Our target is the ribbon-helix-helix domain antitoxin component of a toxin-antitoxin system from Leyella stercorea.

Target sequence: MKSLEINELRAKIKSLAERNRLATTDEERAAVAAEMNTLYKENEQAFTEALEALIKTTADAVQELHGRNRIK

The site is helical, with hydrophobic side chains flanked by polar and charged ones, and the binder is an antibody Fv.

Starting design: VH: QVQLQESGPGLVKPSETLSLTCTVSGFSVDEYGLHWVRQAPGKGLEWLGVIYGERVIFYNTPFTSRLTISVDTSKNQFSLKLSSVTAADTAVYYCARSRNREDFHWGQGTLVTVSS VL: EIVLTQSPDFQSVTPKEKVTITCRASQSVSSYLHWYQQKPDQSPKLLIKHASTLESGIPSRFSGSGSGTDFTLTINSLEAEDAATYYCQQLNFLGFTFGQGTKLEIK

Co-folded model of the target and the binder:
Amino acid sequence: MKSLEINELRAKIKSLAERNRLATTDEERAAVAAEMNTLYKENEQAFTEALEALIKTTADAVQELHGRNRIK
Amino acid sequence: QVQLQESGPGLVKPSETLSLTCTVSGFSVDEYGLHWVRQAPGKGLEWLGVIYGERVIFYNTPFTSRLTISVDTSKNQFSLKLSSVTAADTAVYYCARSRNREDFHWGQGTLVTVSS
Amino acid sequence: EIVLTQSPDFQSVTPKEKVTITCRASQSVSSYLHWYQQKPDQSPKLLIKHASTLESGIPSRFSGSGSGTDFTLTINSLEAEDAATYYCQQLNFLGFTFGQGTKLEIK
Repeated sequence: MKSLEINELRAKIKSLAERNRLATTDEERAAVAAEMNTLYKENEQAFTEALEALIKTTADAVQELHGRNRIK
Repeated sequence: QVQLQESGPGLVKPSETLSLTCTVSGFSVDEYGLHWVRQAPGKGLEWLGVIYGERVIFYNTPFTSRLTISVDTSKNQFSLKLSSVTAADTAVYYCARSRNREDFHWGQGTLVTVSS
Repeated sequence: EIVLTQSPDFQSVTPKEKVTITCRASQSVSSYLHWYQQKPDQSPKLLIKHASTLESGIPSRFSGSGSGTDFTLTINSLEAEDAATYYCQQLNFLGFTFGQGTKLEIK
């Protein structure tokens, strides 16, 4: 699997996730969900790998923040 | 000790929105994949969707237009909204957490009945 | 979409006999497959993780085998308490889908 394809897919997932976070209507959220499902069906394995990489990055950032909060 | 507990109204009228909350202890909601699964009476298990890191969402295809999963990190809770419900949405609803395609811990389940 | 098909849907069985339940995936799930037991009014209980690993506290009469697309749950000497519905769940792909279930009853 080419790293460029995974990086493009990670960027698309991040863009959809940000649209979901900023959505203010159920129609907007439904549109994001439909696009996310379409993206997944194009290459299920690549999508899963890209999502796992994004989740790991997010989890590492959250754990660092929780560590700072406990110290303070 | 890891616990997940569903809460919300047990009765919802047709065409309204079903809303449930999962309160967790023993872990932080922002560290895991957070799932909803349901089971209609006498039927099998149906996975509804997942949210990761408060923002990355993936819903089972039939639910993409009606389902919203959200997280409240300050309360250590995550929630389900299912709009435009019918009698077919009557089920026991389970919240669950996952990590690494291996860890899948279940809540206790709560029955929601959709009836006039 | 990954579809898990279990067989049989229903089986009436005699105590102390061997029971075999199968789960077939529409695409390879490698070994990322769990087996659950569910009794009425209870949440699913994990029996077998990763196709063949017995969960702690589960009786040794339960075993699992398979990889890829074909998986088997075996109960070697059925006890009355094993009357339940059994589900497979795949975890290799997002969606973490379930088989339709296999109901076992005691004769």

Binder residues are labelled heavy or light, and unlabelled residues belong to the target. Numbering runs sequentially along each chain. All structures and outcomes here are computed, not measured, so real binding may differ.

## Design 1

We begin with heavy Y52L/R101N, which is predicted to impair binding. In the starting design, heavy Y52 rests against I55, and heavy R101 forms a salt bridge with E52. The variant cannot be placed reliably on the target. Losing either the ring or the charge might be responsible, and we keep neither mutation.

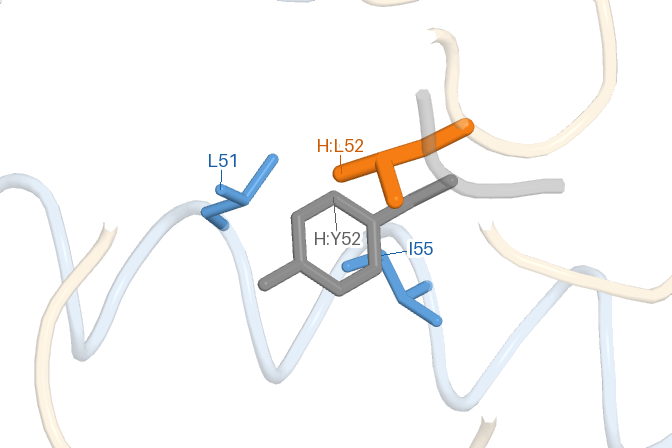
Heavy Y52L near target L51 and I55, with the old side chain gray, the new one orange and target residues blue. Throughout, dashed lines are the polar contacts of just the one model drawn; the text counts only contacts that most of the models share.

## Design 2

Heavy V56M/Y59R is expected to hurt. Both positions lie in CDR-H2, where heavy V56 touches L51, and heavy Y59 lies against A33 while its backbone hydrogen-bonds to N37. Long, flexible replacements may fit poorly, but there is no dependable pose to check.

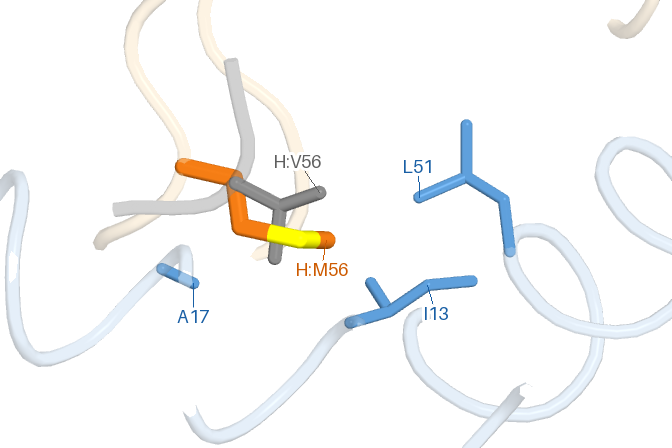
Heavy V56M beside target I13, A17 and L51.

## Design 3

Next, heavy R55Q/Y59S is predicted to make little difference. Heavy R55 has mixed surroundings, pairing with E18 but sitting near the positive R21, so removing its charge might cancel both an attraction and a repulsion. The new contacts are uncertain, and we stay with the starting design.

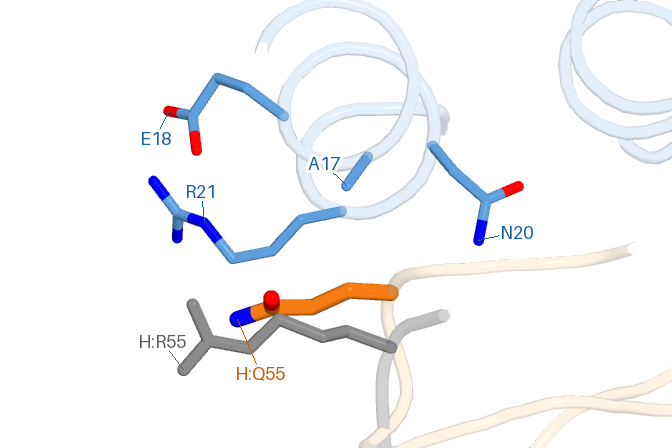
Heavy R55Q among target A17, E18, N20 and R21.

## Design 4

In CDR-L3, light F93R is predicted to improve binding greatly. The phenylalanine only grazes Y40 and E44, whereas arginine forms a salt bridge with E44 and a hydrogen bond to Q45. A long, positive side chain appears to suit this acidic, polar spot. Light E1 loses its backbone bond to E44, but the heavy chain gains hydrogen bonds to N20 and N37. We carry this mutation forward.

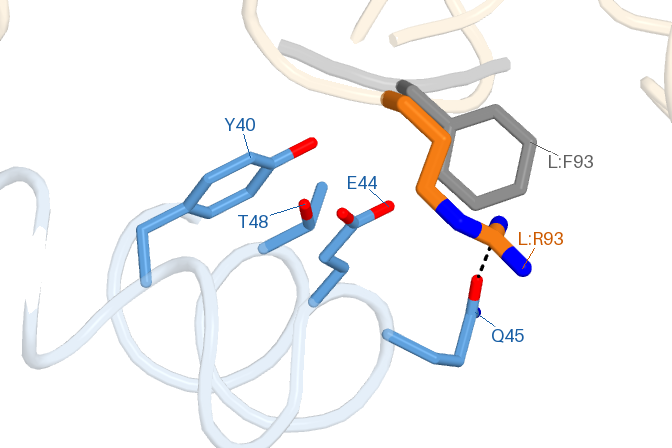
Light F93R with target Y40, E44, Q45 and T48.

## Design 5

Adding heavy D30R/R55N is expected to help. Heavy position 30 only brushes the target before and after. Heavy N55 gives up the salt bridge to E18, keeps the packing against A17 and R21, and hydrogen-bonds to N20. Relief of repulsion from R21 is plausible, though we cannot separate the two mutations. Both join the best design so far.

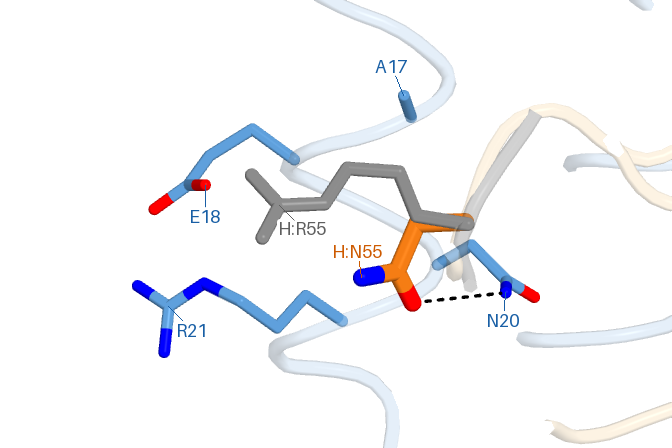
Heavy R55N among target A17, E18, N20 and R21.

## Design 6

Heavy E31Y/light R93W is predicted to be severely damaging. Beforehand, heavy E31 lies against A59 and V62, and light R93 pairs with E44. Two charged residues become bulky aromatics, and the resulting pose is too uncertain to show which matters. We keep neither.

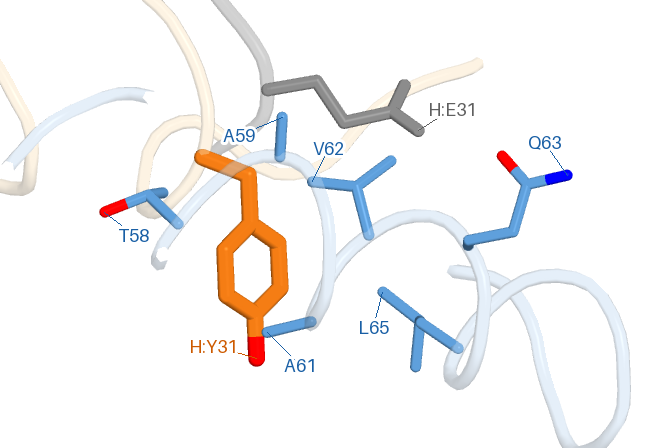
Heavy E31Y near target T58, A59, V62 and Q63.

## Design 7

On its own, light R93W is expected to hurt badly, so a large loss does not require the heavy mutation. Tryptophan cannot make the salt bridge to E44, which this version of the binder may depend on. With no reliable pose, that remains an inference. Arginine stays.

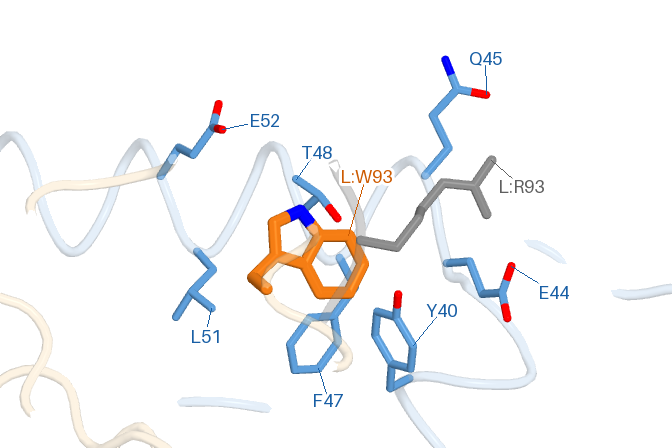
Light R93W laid onto the earlier design's pose, near target Y40, E44, Q45 and T48.

## Design 8

Heavy F58W is predicted to be tolerated, without a gain. The larger ring keeps the contacts with N37 and Y40 and also reaches M36. Elsewhere, heavy N100 gains a backbone bond to E52 as heavy R101 loses its salt bridge there. These changes may balance, and we retain phenylalanine.

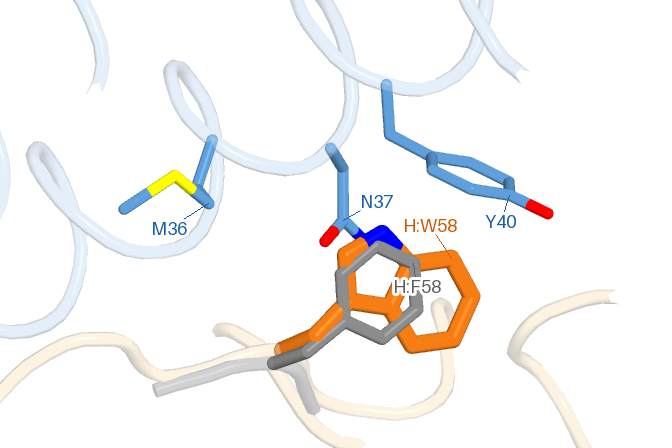
Heavy F58W beside target M36, N37 and Y40.

## Design 9

Now heavy Y52V, which is predicted to be advantageous. Tyrosine touches L51 and I55, while the smaller valine touches both and adds L54. A compact, nonpolar side chain may let CDR-H2 settle better against this hydrophobic patch. Heavy F58 also reaches F47, and heavy T61 hydrogen-bonds to N37, although heavy R101 loses its salt bridge. This becomes the best design so far.

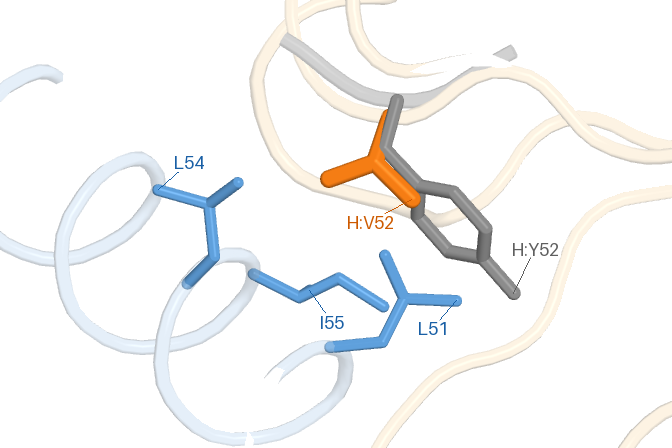
Heavy Y52V with target L51, L54 and I55.

## Design 10

Light L94V is expected neither to help nor to hurt. Both residues nestle against Y40, F47 and L51 and bond to Y40 through the backbone. The shorter hydrophobic side chain seems sufficient, but an extra backbone bond to T48 brings no evident benefit. Leucine remains.

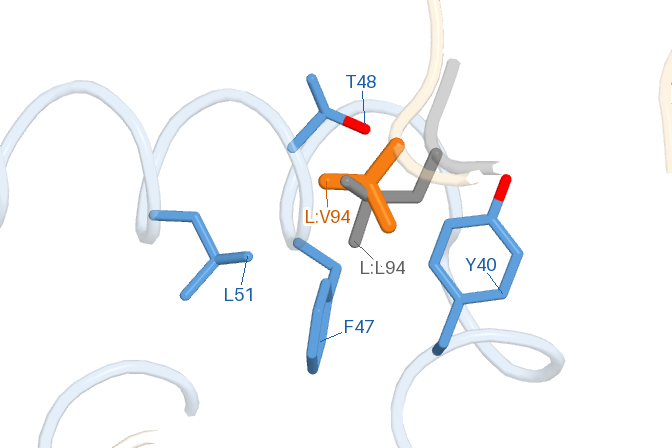
Light L94V among target Y40, F47, T48 and L51.

## Design 11

We return to light R93W, and this time it is predicted to be tolerated. Tryptophan preserves the packing against E44 and Q45, without arginine's salt bridge or hydrogen bond. The only sequence difference from design 7 is heavy Y52V, so better hydrophobic packing may make the charge pair less necessary. With nothing gained, we keep arginine.

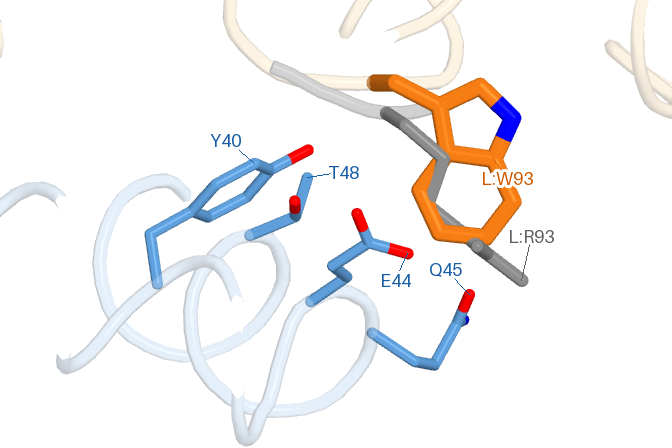
Light R93W beside target Y40, E44, Q45 and T48.

## Design 12

Heavy V52D is predicted to impair binding sharply. Of valine's partners L51, L54 and I55, aspartate retains only I55, and heavy E31 also loses touch with A59 and V62. The likely cost is drawing a charged group out of water onto a nonpolar surface. Valine stays.

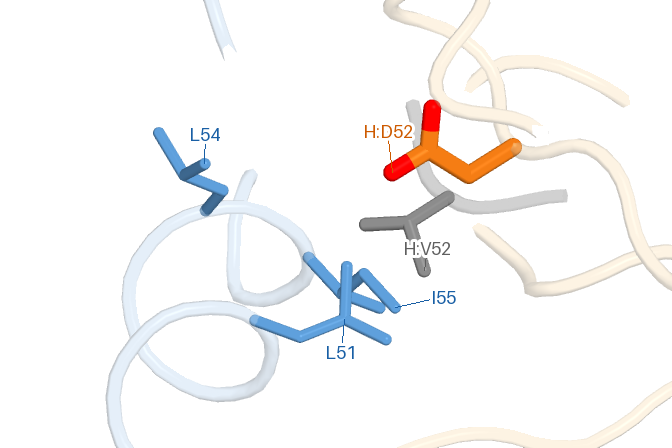
Heavy V52D with target L51, L54 and I55.

## Design 13

The pair heavy Y32V/light R93A is expected to hurt. Heavy Y32 only skims I55, and its replacement makes no steady contact. Light A93 is too short to maintain the interactions with E44 and Q45. Unlike tryptophan, it sacrifices packing as well as charge, though the heavy mutation may contribute too. Neither is kept.

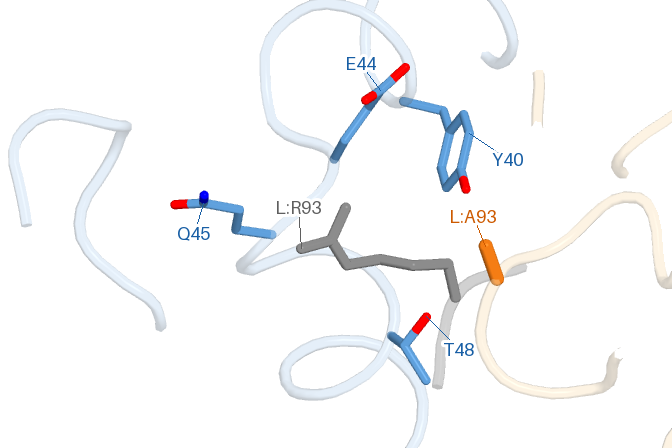
Light R93A near target Y40, E44, Q45 and T48.

## Design 14

With light R93K, predicted binding is essentially unchanged. Lysine still lies against E44 and forms the salt bridge, but lacks the contacts with Q45, which suggests those are dispensable here. We continue with arginine.

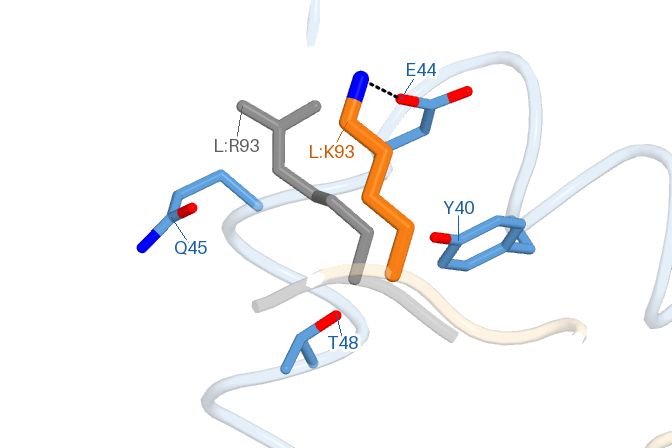
Light R93K with target Y40, E44, Q45 and T48.

## Design 15

Heavy N55D is predicted to be neutral. Aspartate is about the size of asparagine and keeps the packing against A17 and R21 and the backbone bond to N20. No salt bridge with R21 appears despite the new negative charge, and asparagine remains.

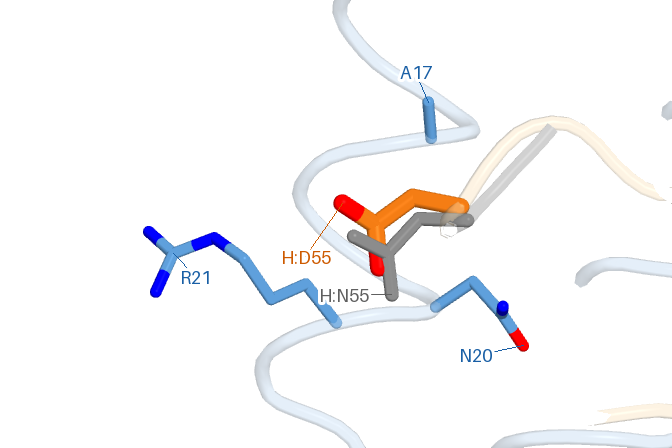
Heavy N55D beside target A17, N20 and R21.

## Design 16

One position along, heavy V56W is predicted to be damaging. Valine sits against I13, L51 and L54, while tryptophan exchanges L51 for A17. Its broad ring may fit less well between these helices, although the contacts alone do not settle this. We keep valine.

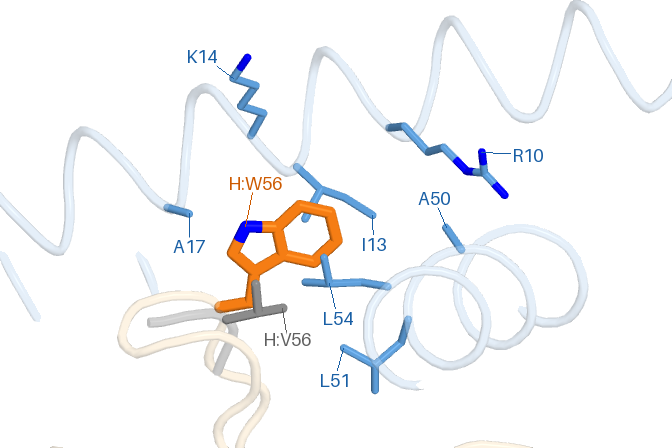
Heavy V56W among target I13, A17, L51 and L54.

## Design 17

Heavy E31D/V52I is expected to hurt. The shorter heavy D31 no longer reaches A59 and V62, and the larger heavy I52 keeps L51 and I55 but loses L54. Hydrogen bonds from heavy T61 to N37 and heavy N100 to E52 also disappear. Size seems to matter even when chemistry is conserved, but either mutation could be responsible, and neither is kept.

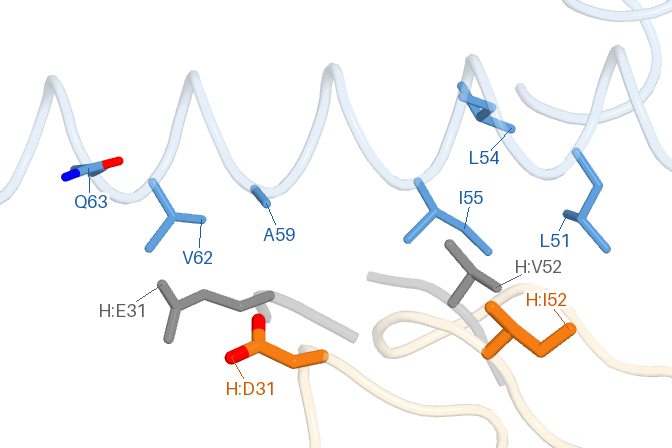
Heavy E31D/V52I with target L51, L54, I55, A59, V62 and Q63.

## The overall best design

Design 9 is the overall best. It carries heavy D30R/Y52V/R55N and light F93R, has a confidently modelled interface, and is predicted to bind far better than the start.

Final sequence: VH: QVQLQESGPGLVKPSETLSLTCTVSGFSVREYGLHWVRQAPGKGLEWLGVIVGENVIFYNTPFTSRLTISVDTSKNQFSLKLSSVTAADTAVYYCARSRNREDFHWGQGTLVTVSS VL: EIVLTQSPDFQSVTPKEKVTITCRASQSVSSYLHWYQQKPDQSPKLLIKHASTLESGIPSRFSGSGSGTDFTLTINSLEAEDAATYYCQQLNRLGFTFGQGTKLEIK

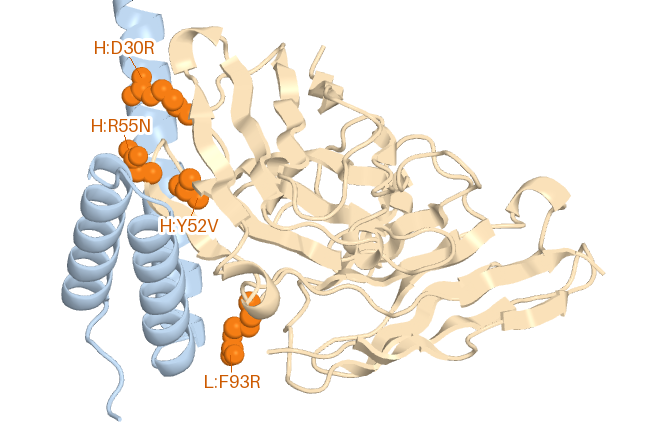
The whole final complex, with the target pale blue, the binder pale orange and side chains that differ from the start as orange spheres.

So what does this target want? The predictions favor an interface carried mainly by CDR-H2 and CDR-L3. Compact, nonpolar valines at heavy 52 and 56 cover I13, L51, L54 and I55. Beside them, an aromatic at heavy 58 and leucine or valine at light 94 meet the surface around Y40.

At the polar edges, they favor arginine or lysine at light 93, facing E44, and accept asparagine or aspartate at heavy 55, near N20 and R21. Glutamate at heavy 31 has the length to reach A59 and V62, though its contribution is never isolated.

They argue against a negative charge at heavy 52, a bulky ring at heavy 52 or 56, and giving up the positive charge at light 93, a change tolerated here only with tryptophan in its place and valine at heavy 52.